# Side-chain preferences of a minibinder against a DUF2624 family protein

The surface that this binder covers on its target, a DUF2624 family protein from Planococcaceae, is formed mostly by helices. It is rich in leucine, methionine and aromatic side chains, with several charged residues near the N-terminus. The binder, a 67-residue minibinder with three helices, meets it mainly through helices 1 and 3.

Target sequence: MDYTRLLLEMKKRSDEEMLKMSRAYGLDFTVEEIRQLRPLLDEISMHWILTGVPESFISKVERVLGQKRTNQLLDDYLNMRK

Starting binder sequence: SEERKEIAQDMLEFADFSMQSKNPKVREAAKAFKEFVEEYGGKNEESMDQVLFRLFLFLLFIVLFNH

Modelled complex:
Amino acid sequence: MDYTRLLLEMKKRSDEEMLKMSRAYGLDFTVEEIRQLRPLLDEISMHWILTGVPESFISKVERVLGQKRTNQLLDDYLNMRK
Amino acid sequence: SEERKEIAQDMLEFADFSMQSKNPKVREAAKAFKEFVEEYGGKNEESMDQVLFRLFLFLLFIVLFNH
């Protein structure tokens, strides 16, 4: 498995393409949120899936989204499956 | 086309790795992501855009739900 390759493929998508997809899913991300979130996702270590994500990193992501939007995203993601 | 299939395979392996999480909601999200990749991954560039956006959402979910 090549996690770095997956991150590189995400980087090939423009901010506008990601924004378009967010609107198609009814999420309405702003371009500023997309621009700030994408470099943060490059910092994710695979081992965090097993050990947990450092609180300092969670706070960085929540700072971009805000608490209300974070909670809405968590609820909406699981419901989007259907 | 061959490169897209290799990328889709990497996504499936990442989903399987994520199924090892101790958090049941992360495991549920990983299963949903895997099913999405199986349905859409590797077929064409438009489907690849959809799968990469779902990967973006999945990564956000892993971060936000793991505290």

All structures and outcomes here are computed predictions, and no binding has been measured. Each mutant is built on the current lead, initially the starting binder, and compared with it. Mutated positions always belong to the binder.

## Helix 3 and the target's aliphatic surface

With F to V at position 56, the binder's predicted association with the target seems to deteriorate sharply. The phenylalanine, in the middle of helix 3, rests against target M18, I34, L37 and L41. Valine is also hydrophobic but probably too short to span that pocket. The mutant cannot be placed reliably on the target, so its contacts are unknown, and it is set aside.

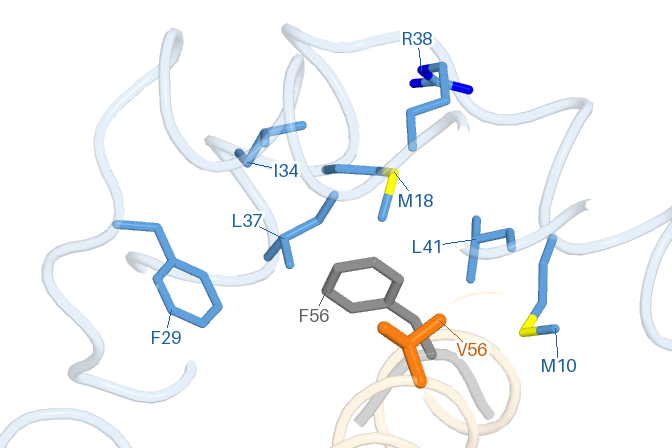
F to V at position 56, with the old side chain in gray, the new one in orange and target residues including M18, I34, L37 and L41 in blue. Only one of the repeated predictions is pictured each time, with dashes for its possible hydrogen bonds; some don't hold up in repeat predictions, and the text doesn't count them.

Benchmarked against the current lead, the mutant with L to A at position 64 ranks about equally for predicted binding. Near the end of helix 3, leucine leans on target T70, which alanine hardly reaches. That contact appears to contribute little, and the lead is unchanged.

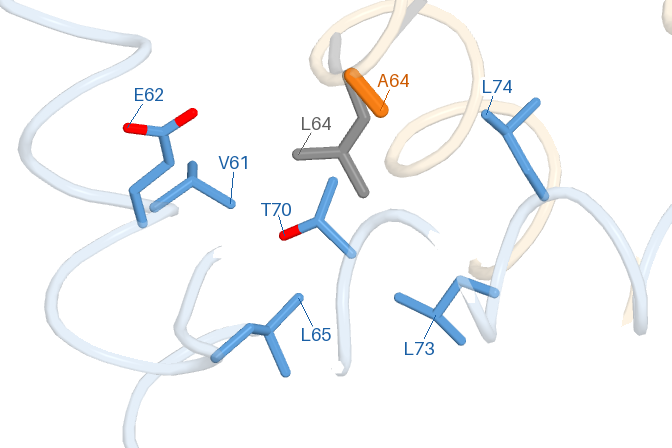
L to A at position 64, near target L65, T70 and L74.

What F to K at position 56 does is reduce predicted binding. Lysine retains target M18 and L41 and adds M10, but gives up I34 and L37. Binder D10 and E13 also lose contacts with the target's N-terminus. Lysine's carbon chain can make some nonpolar contact, but its charged tip probably suits this pocket poorly. Phenylalanine stays.

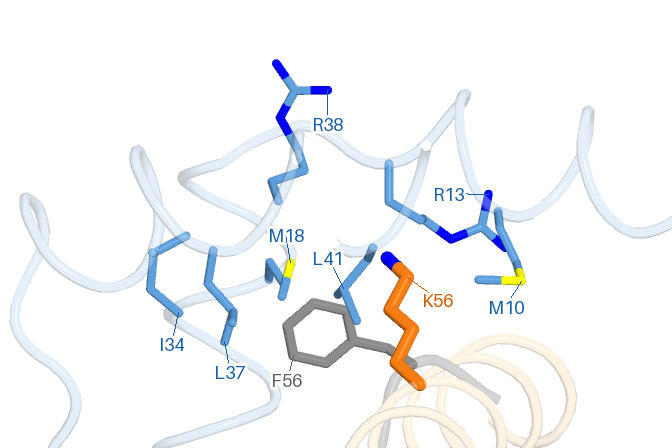
F to K at position 56, among target M10, M18, I34, L37 and L41.

## The N-terminal patch and the surface around target Y25

Carrying F to V at position 14, the binder is probably no different from the current lead in predicted affinity. On helix 1, the ring covers target M1, Y3, L6, M46 and I49, whereas valine reaches only M1 and M46. Binder L59 picks up target Y3, which may partly compensate. The mutation is not carried forward.

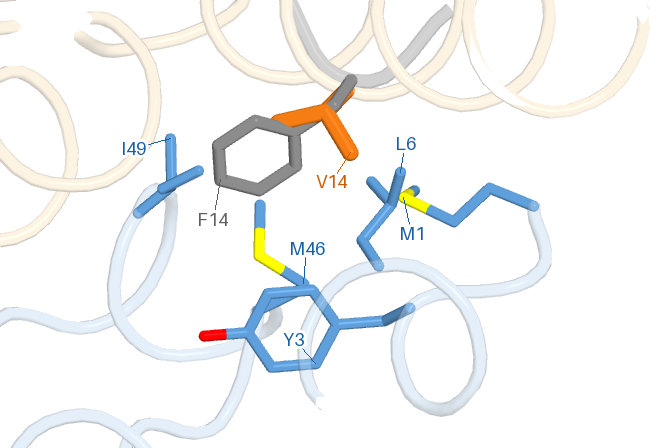
F to V at position 14, with target M1, Y3, L6, M46 and I49.

With F to M at position 53 in place, modelled binding stays level. This helix 3 phenylalanine lies across target M18, M21, S22, Y25, L27 and F29. Methionine keeps M21, S22 and Y25, while the backbone of binder Q50 gains a hydrogen bond to target Y25. A flexible nonpolar chain seems an adequate substitute, though the lead keeps its ring.

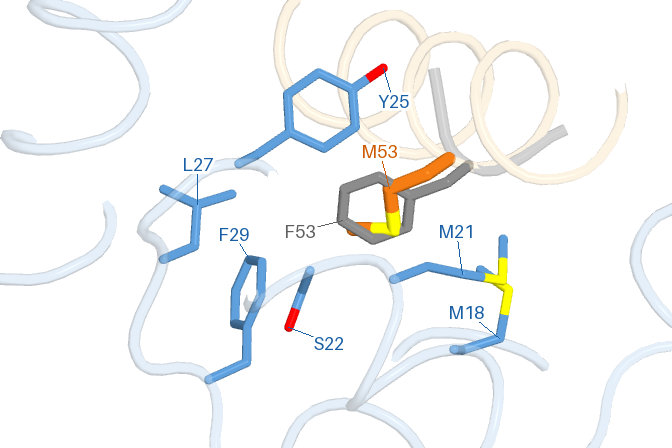
F to M at position 53, facing target M18, M21, S22, Y25, L27 and F29.

With I to V at position 7, the computed association seems to hold. Isoleucine on helix 1 touches target E9, and valine touches both R5 and E9. Beside these charged residues, isoleucine's extra carbon probably buries little useful surface. The lead remains the same.

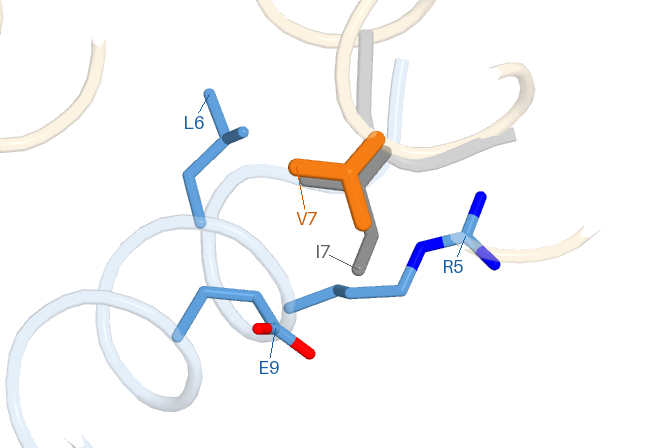
I to V at position 7, beside target R5, L6 and E9.

Set against the current lead, the mutant with F to I at position 53 ranks lower for predicted binding and is dropped. Isoleucine keeps target M18, M21, S22 and Y25 but loses L27 and F29. Methionine loses those too without penalty, so the contacts alone do not explain the result. Isoleucine's branch next to the backbone may make it less able to adapt to this surface.

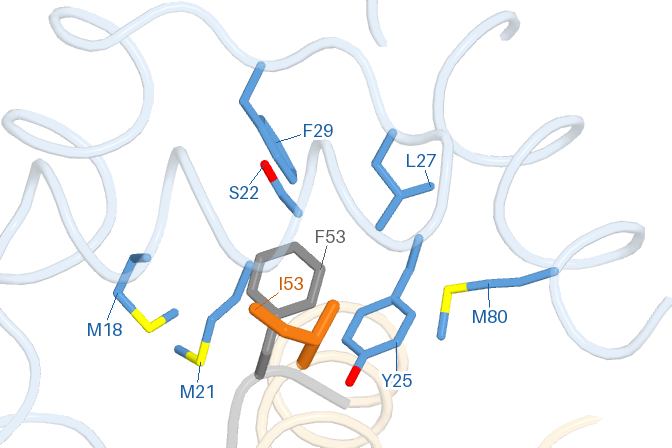
F to I at position 53, facing target M18, M21, S22, Y25, L27 and F29.

## Helix 3 at target L74 and the pocket around target L37

The effect of F to I at position 61 is to boost predicted binding, and this mutant becomes the current lead. Both side chains meet target L74 and Y77, but isoleucine trades L78 for L73. Elsewhere, binder Q20 reaches target L50, binder K25 reaches target L74, and the backbone of binder F33 hydrogen-bonds to target Y77. The smaller side chain may let helix 2 settle closer to the target's C-terminal helix.

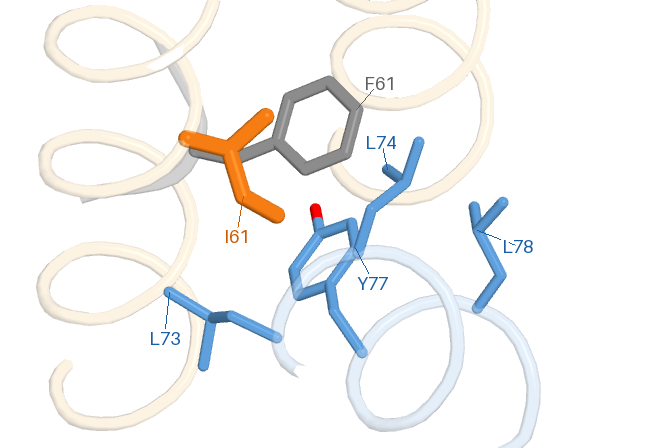
F to I at position 61, against target L73, L74, Y77 and L78.

Carrying F to W at position 56, the binder is expected to bind much like the current lead. In this lead, phenylalanine touches target M10, M18, L37, R38 and L41, and tryptophan exchanges M10 and R38 for F29 and I34. The larger ring fits, but binder L52, L59 and L60 lose some packing, perhaps cancelling any gain. The mutant is not adopted.

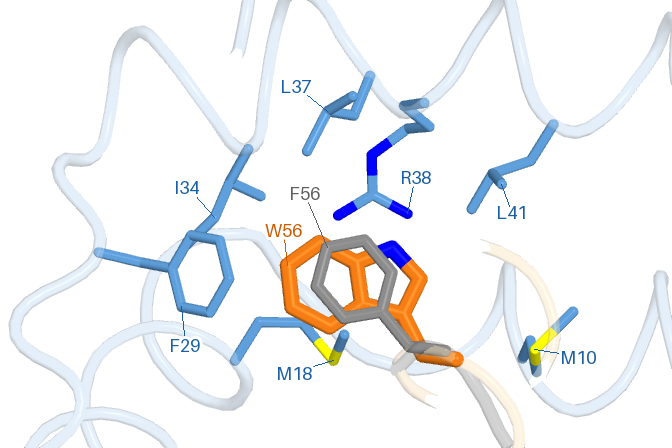
F to W at position 56, among target M10, M18, F29, I34, L37, R38 and L41.

## Helix 1 at the target's N-terminus

With F to L at position 14 in place, predicted binding stays level and the lead stands. Leucine holds on to target M1 alone, releasing Y3, L6, M46 and I49. As in the valine mutant, binder L59 gains target Y3. Together, these mutants suggest that the ring matters less than its broad footprint implies.

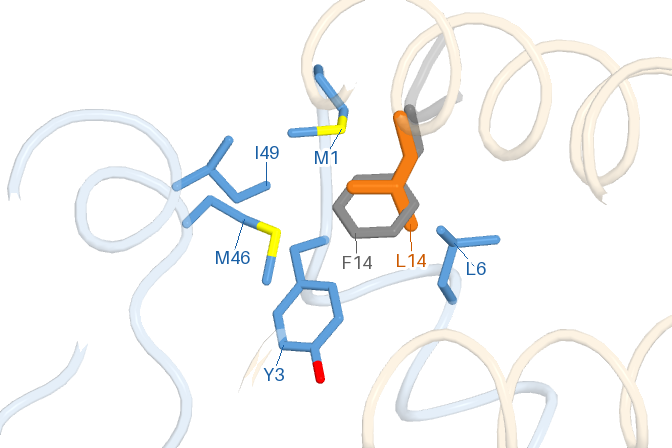
F to L at position 14, with target M1, Y3, L6, M46 and I49.

With F to Y at position 17, the modelled association seems to hold. Tyrosine preserves the packing against target M1, M46, I49 and L50 and adds a hydrogen bond to the backbone of M46. A hydroxyl must give up water to form such a bond, which may leave little net benefit. Phenylalanine is retained.

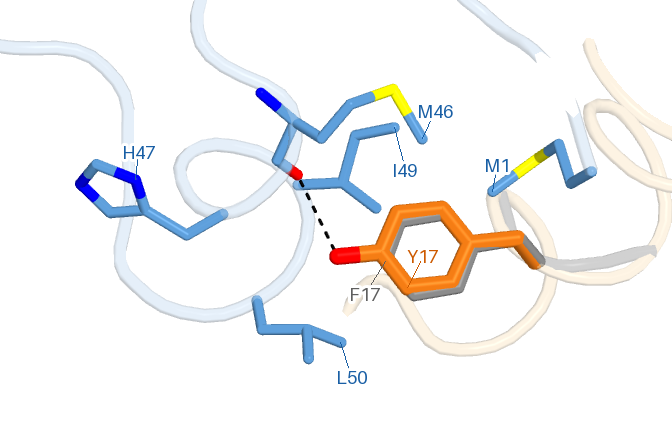
F to Y at position 17, near target M1, M46, I49 and L50.

Compared with the current lead, the mutant with D to E at position 10 ranks about equally for computed binding. The longer acid keeps the salt bridge to target R5 and the contact with L6 but leaves D2, while binder E13 and F14 lose target M1. Either length seems acceptable, and aspartate stays.

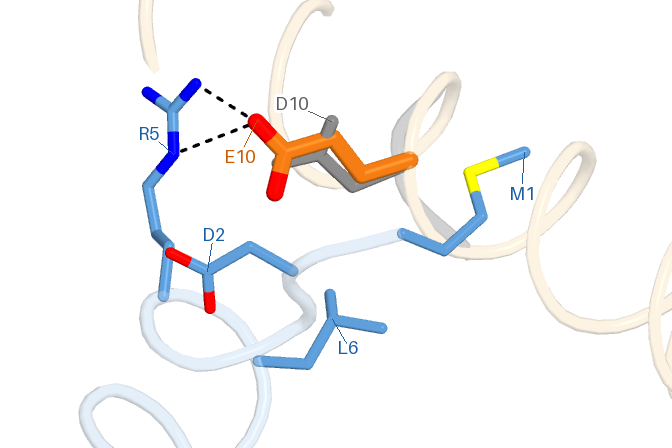
D to E at position 10, beside target M1, D2, R5 and L6.

## The target's C-terminal tail

What R to F at position 54 does is leave predicted binding as it is. The helix 3 arginine touches target M80, and phenylalanine extends that contact to Y77, while binder Q50 gains a hydrogen bond to target Y25. Why these additions bring no benefit is unclear from the contacts. The lead keeps arginine.

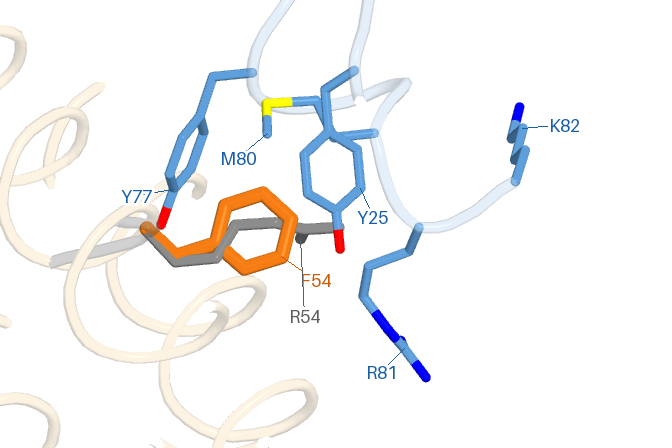
R to F at position 54, with target Y25, Y77 and M80.

Carrying E to W at position 39, the binder probably matches the current lead in predicted affinity. On helix 2, glutamate and tryptophan alike only graze target K82. The position seems too peripheral for charge or size to matter, and the mutation is left out.

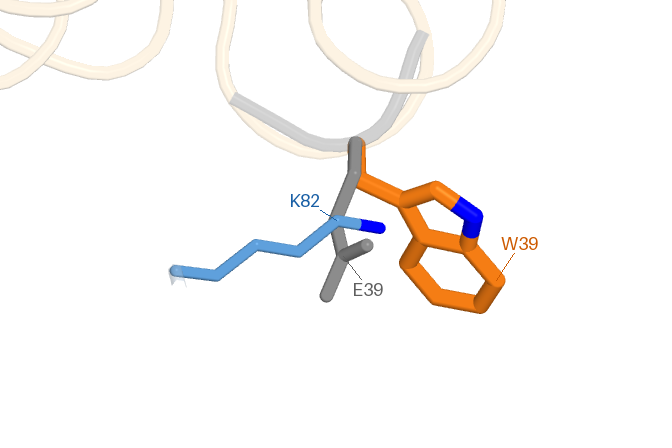
E to W at position 39, near target K82.

## Helix 1 along target R5 and L6

With E to Y at position 6 in place, computed binding stays level. Glutamate forms a salt bridge with target R5, which tyrosine scarcely contacts. The bridge appears dispensable, as ion pairs exposed to water often are. The lead does not change.

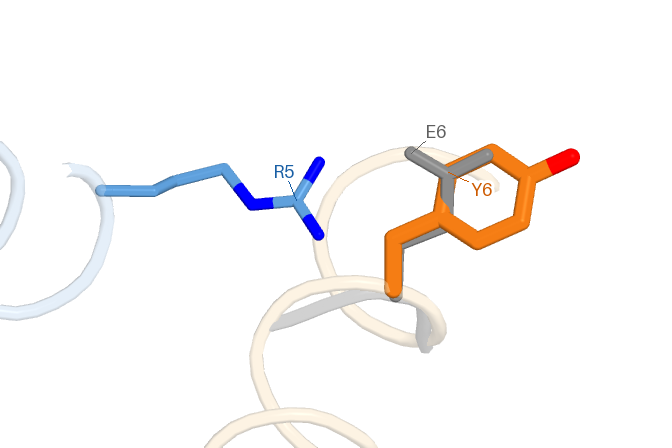
E to Y at position 6, opposite target R5.

With D to Y at position 10, the predicted association seems to hold. Tyrosine lies against target D2, R5 and L6, replacing aspartate's salt bridge to R5 with packing. Binder E6 also loses its bridge to that arginine, but binder E3 forms one, so nearby acids may stand in for one another. Aspartate is kept.

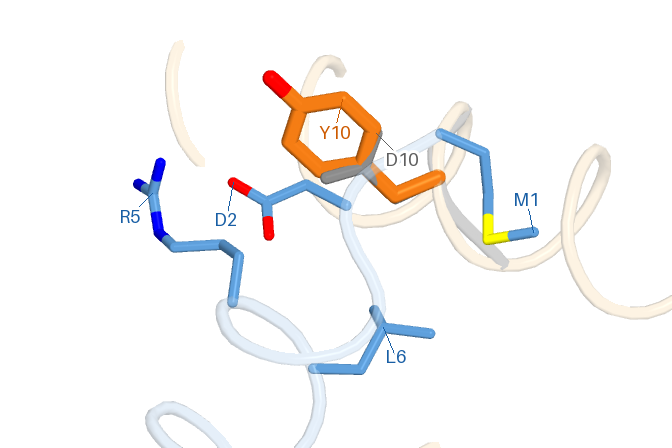
D to Y at position 10, beside target M1, D2, R5 and L6.

Benchmarked against the current lead, the mutant with M to A at position 11 ranks higher for predicted binding and takes its place. Methionine presses on target L6, which alanine only brushes. The new contacts lie on helix 3, where binder R54 packs against and hydrogen-bonds to target Y25 and binder F56 reaches target F29. Binder F14 meanwhile loses target M46. Removing bulk from helix 1 may allow helix 3 to seat better.

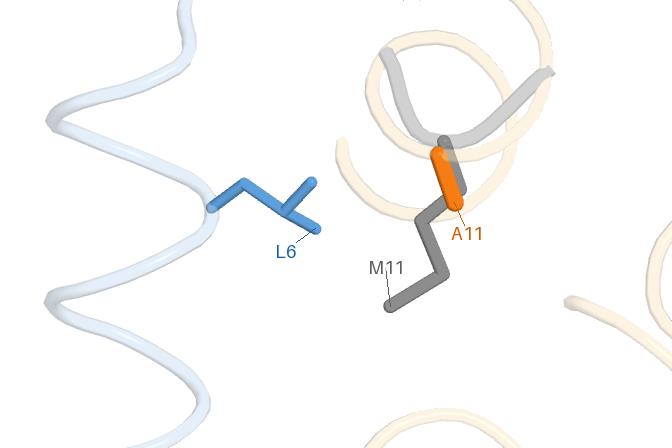
M to A at position 11, opposite target L6.

## The pocket around target L37 and the binder's C-terminal loop

What F to W at position 56 does in this lead is boost predicted binding, and the mutation is carried forward. Tryptophan keeps target M18, F29, L37 and L41, drops R38 and adds M10 and I34, giving it wholly nonpolar partners. The earlier tryptophan mutant, which gains nothing over its own lead, differs only in having methionine at position 11. Alanine there may give the binder the freedom to make use of the larger ring.

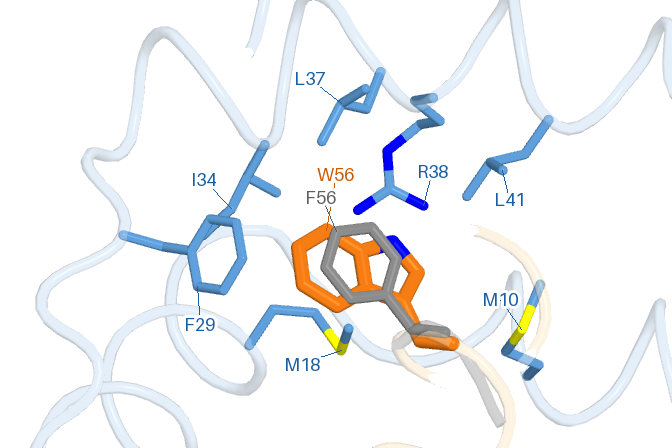
F to W at position 56, among target M10, M18, F29, I34, L37, R38 and L41.

Carrying N to S at position 66, the binder is probably no different from the current lead in modelled binding. In the loop after helix 3, asparagine hydrogen-bonds to the backbone of target W48 and I49 and rests on I49. Serine loses these contacts but lies against target V53 and preserves the backbone-to-backbone hydrogen bond with it, which may suffice to hold the loop. Asparagine stays.

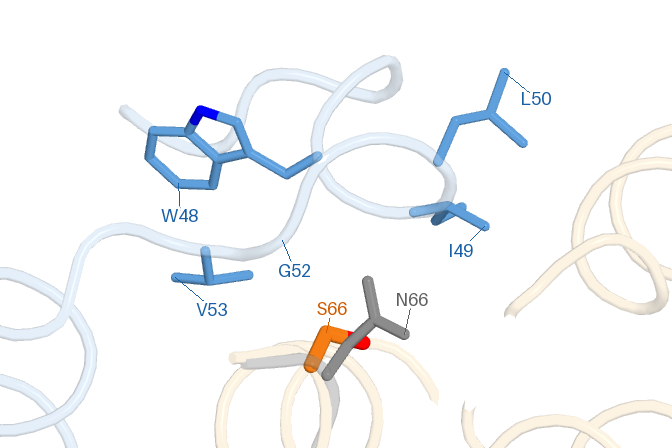
N to S at position 66, near target W48, I49 and V53.

## The interface as a whole

The best design overall combines F to I at position 61, M to A at position 11 and F to W at position 56. It ranks far above the starting binder for predicted binding, and its interface is modelled with confidence.

Final binder sequence: SEERKEIAQDALEFADFSMQSKNPKVREAAKAFKEFVEEYGGKNEESMDQVLFRLWLFLLIIVLFNH

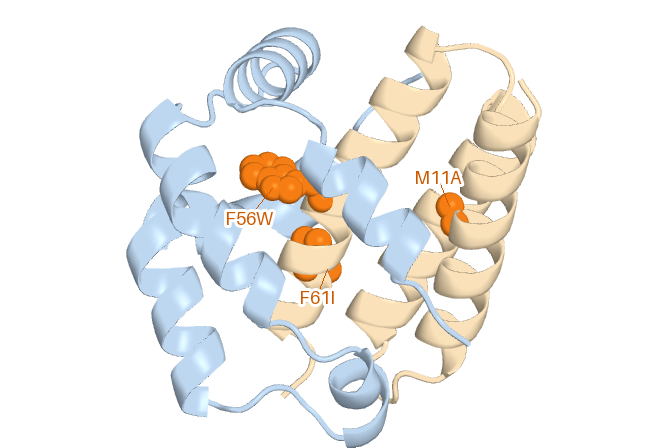
The whole final complex, with the target in pale blue, the binder in pale orange and the side chains that differ from the start as orange spheres.

The predictions favor an interface carried by the hydrophobic face of helix 3. Position 56 calls for a large aromatic side chain in the pocket lined by target M18, I34, L37 and L41, with tryptophan preferred when position 11 is alanine. Position 53 accepts phenylalanine or methionine against target M21, S22 and Y25. Less bulk is favored at position 61, where isoleucine meets target L73 and L74, and at position 11, opposite target L6. Binder L55, L57, L59, L60 and V63 add further nonpolar packing, but their preferences are untested.

Positions 6, 7, 10, 14, 17, 39, 54, 64 and 66 each tolerate the single mutations tried, and adding or removing a hydrogen bond or salt bridge among them makes little difference to predicted binding. The choices the predictions argue against are a short or charged side chain at position 56, as seen with valine and lysine, and the branched isoleucine at position 53.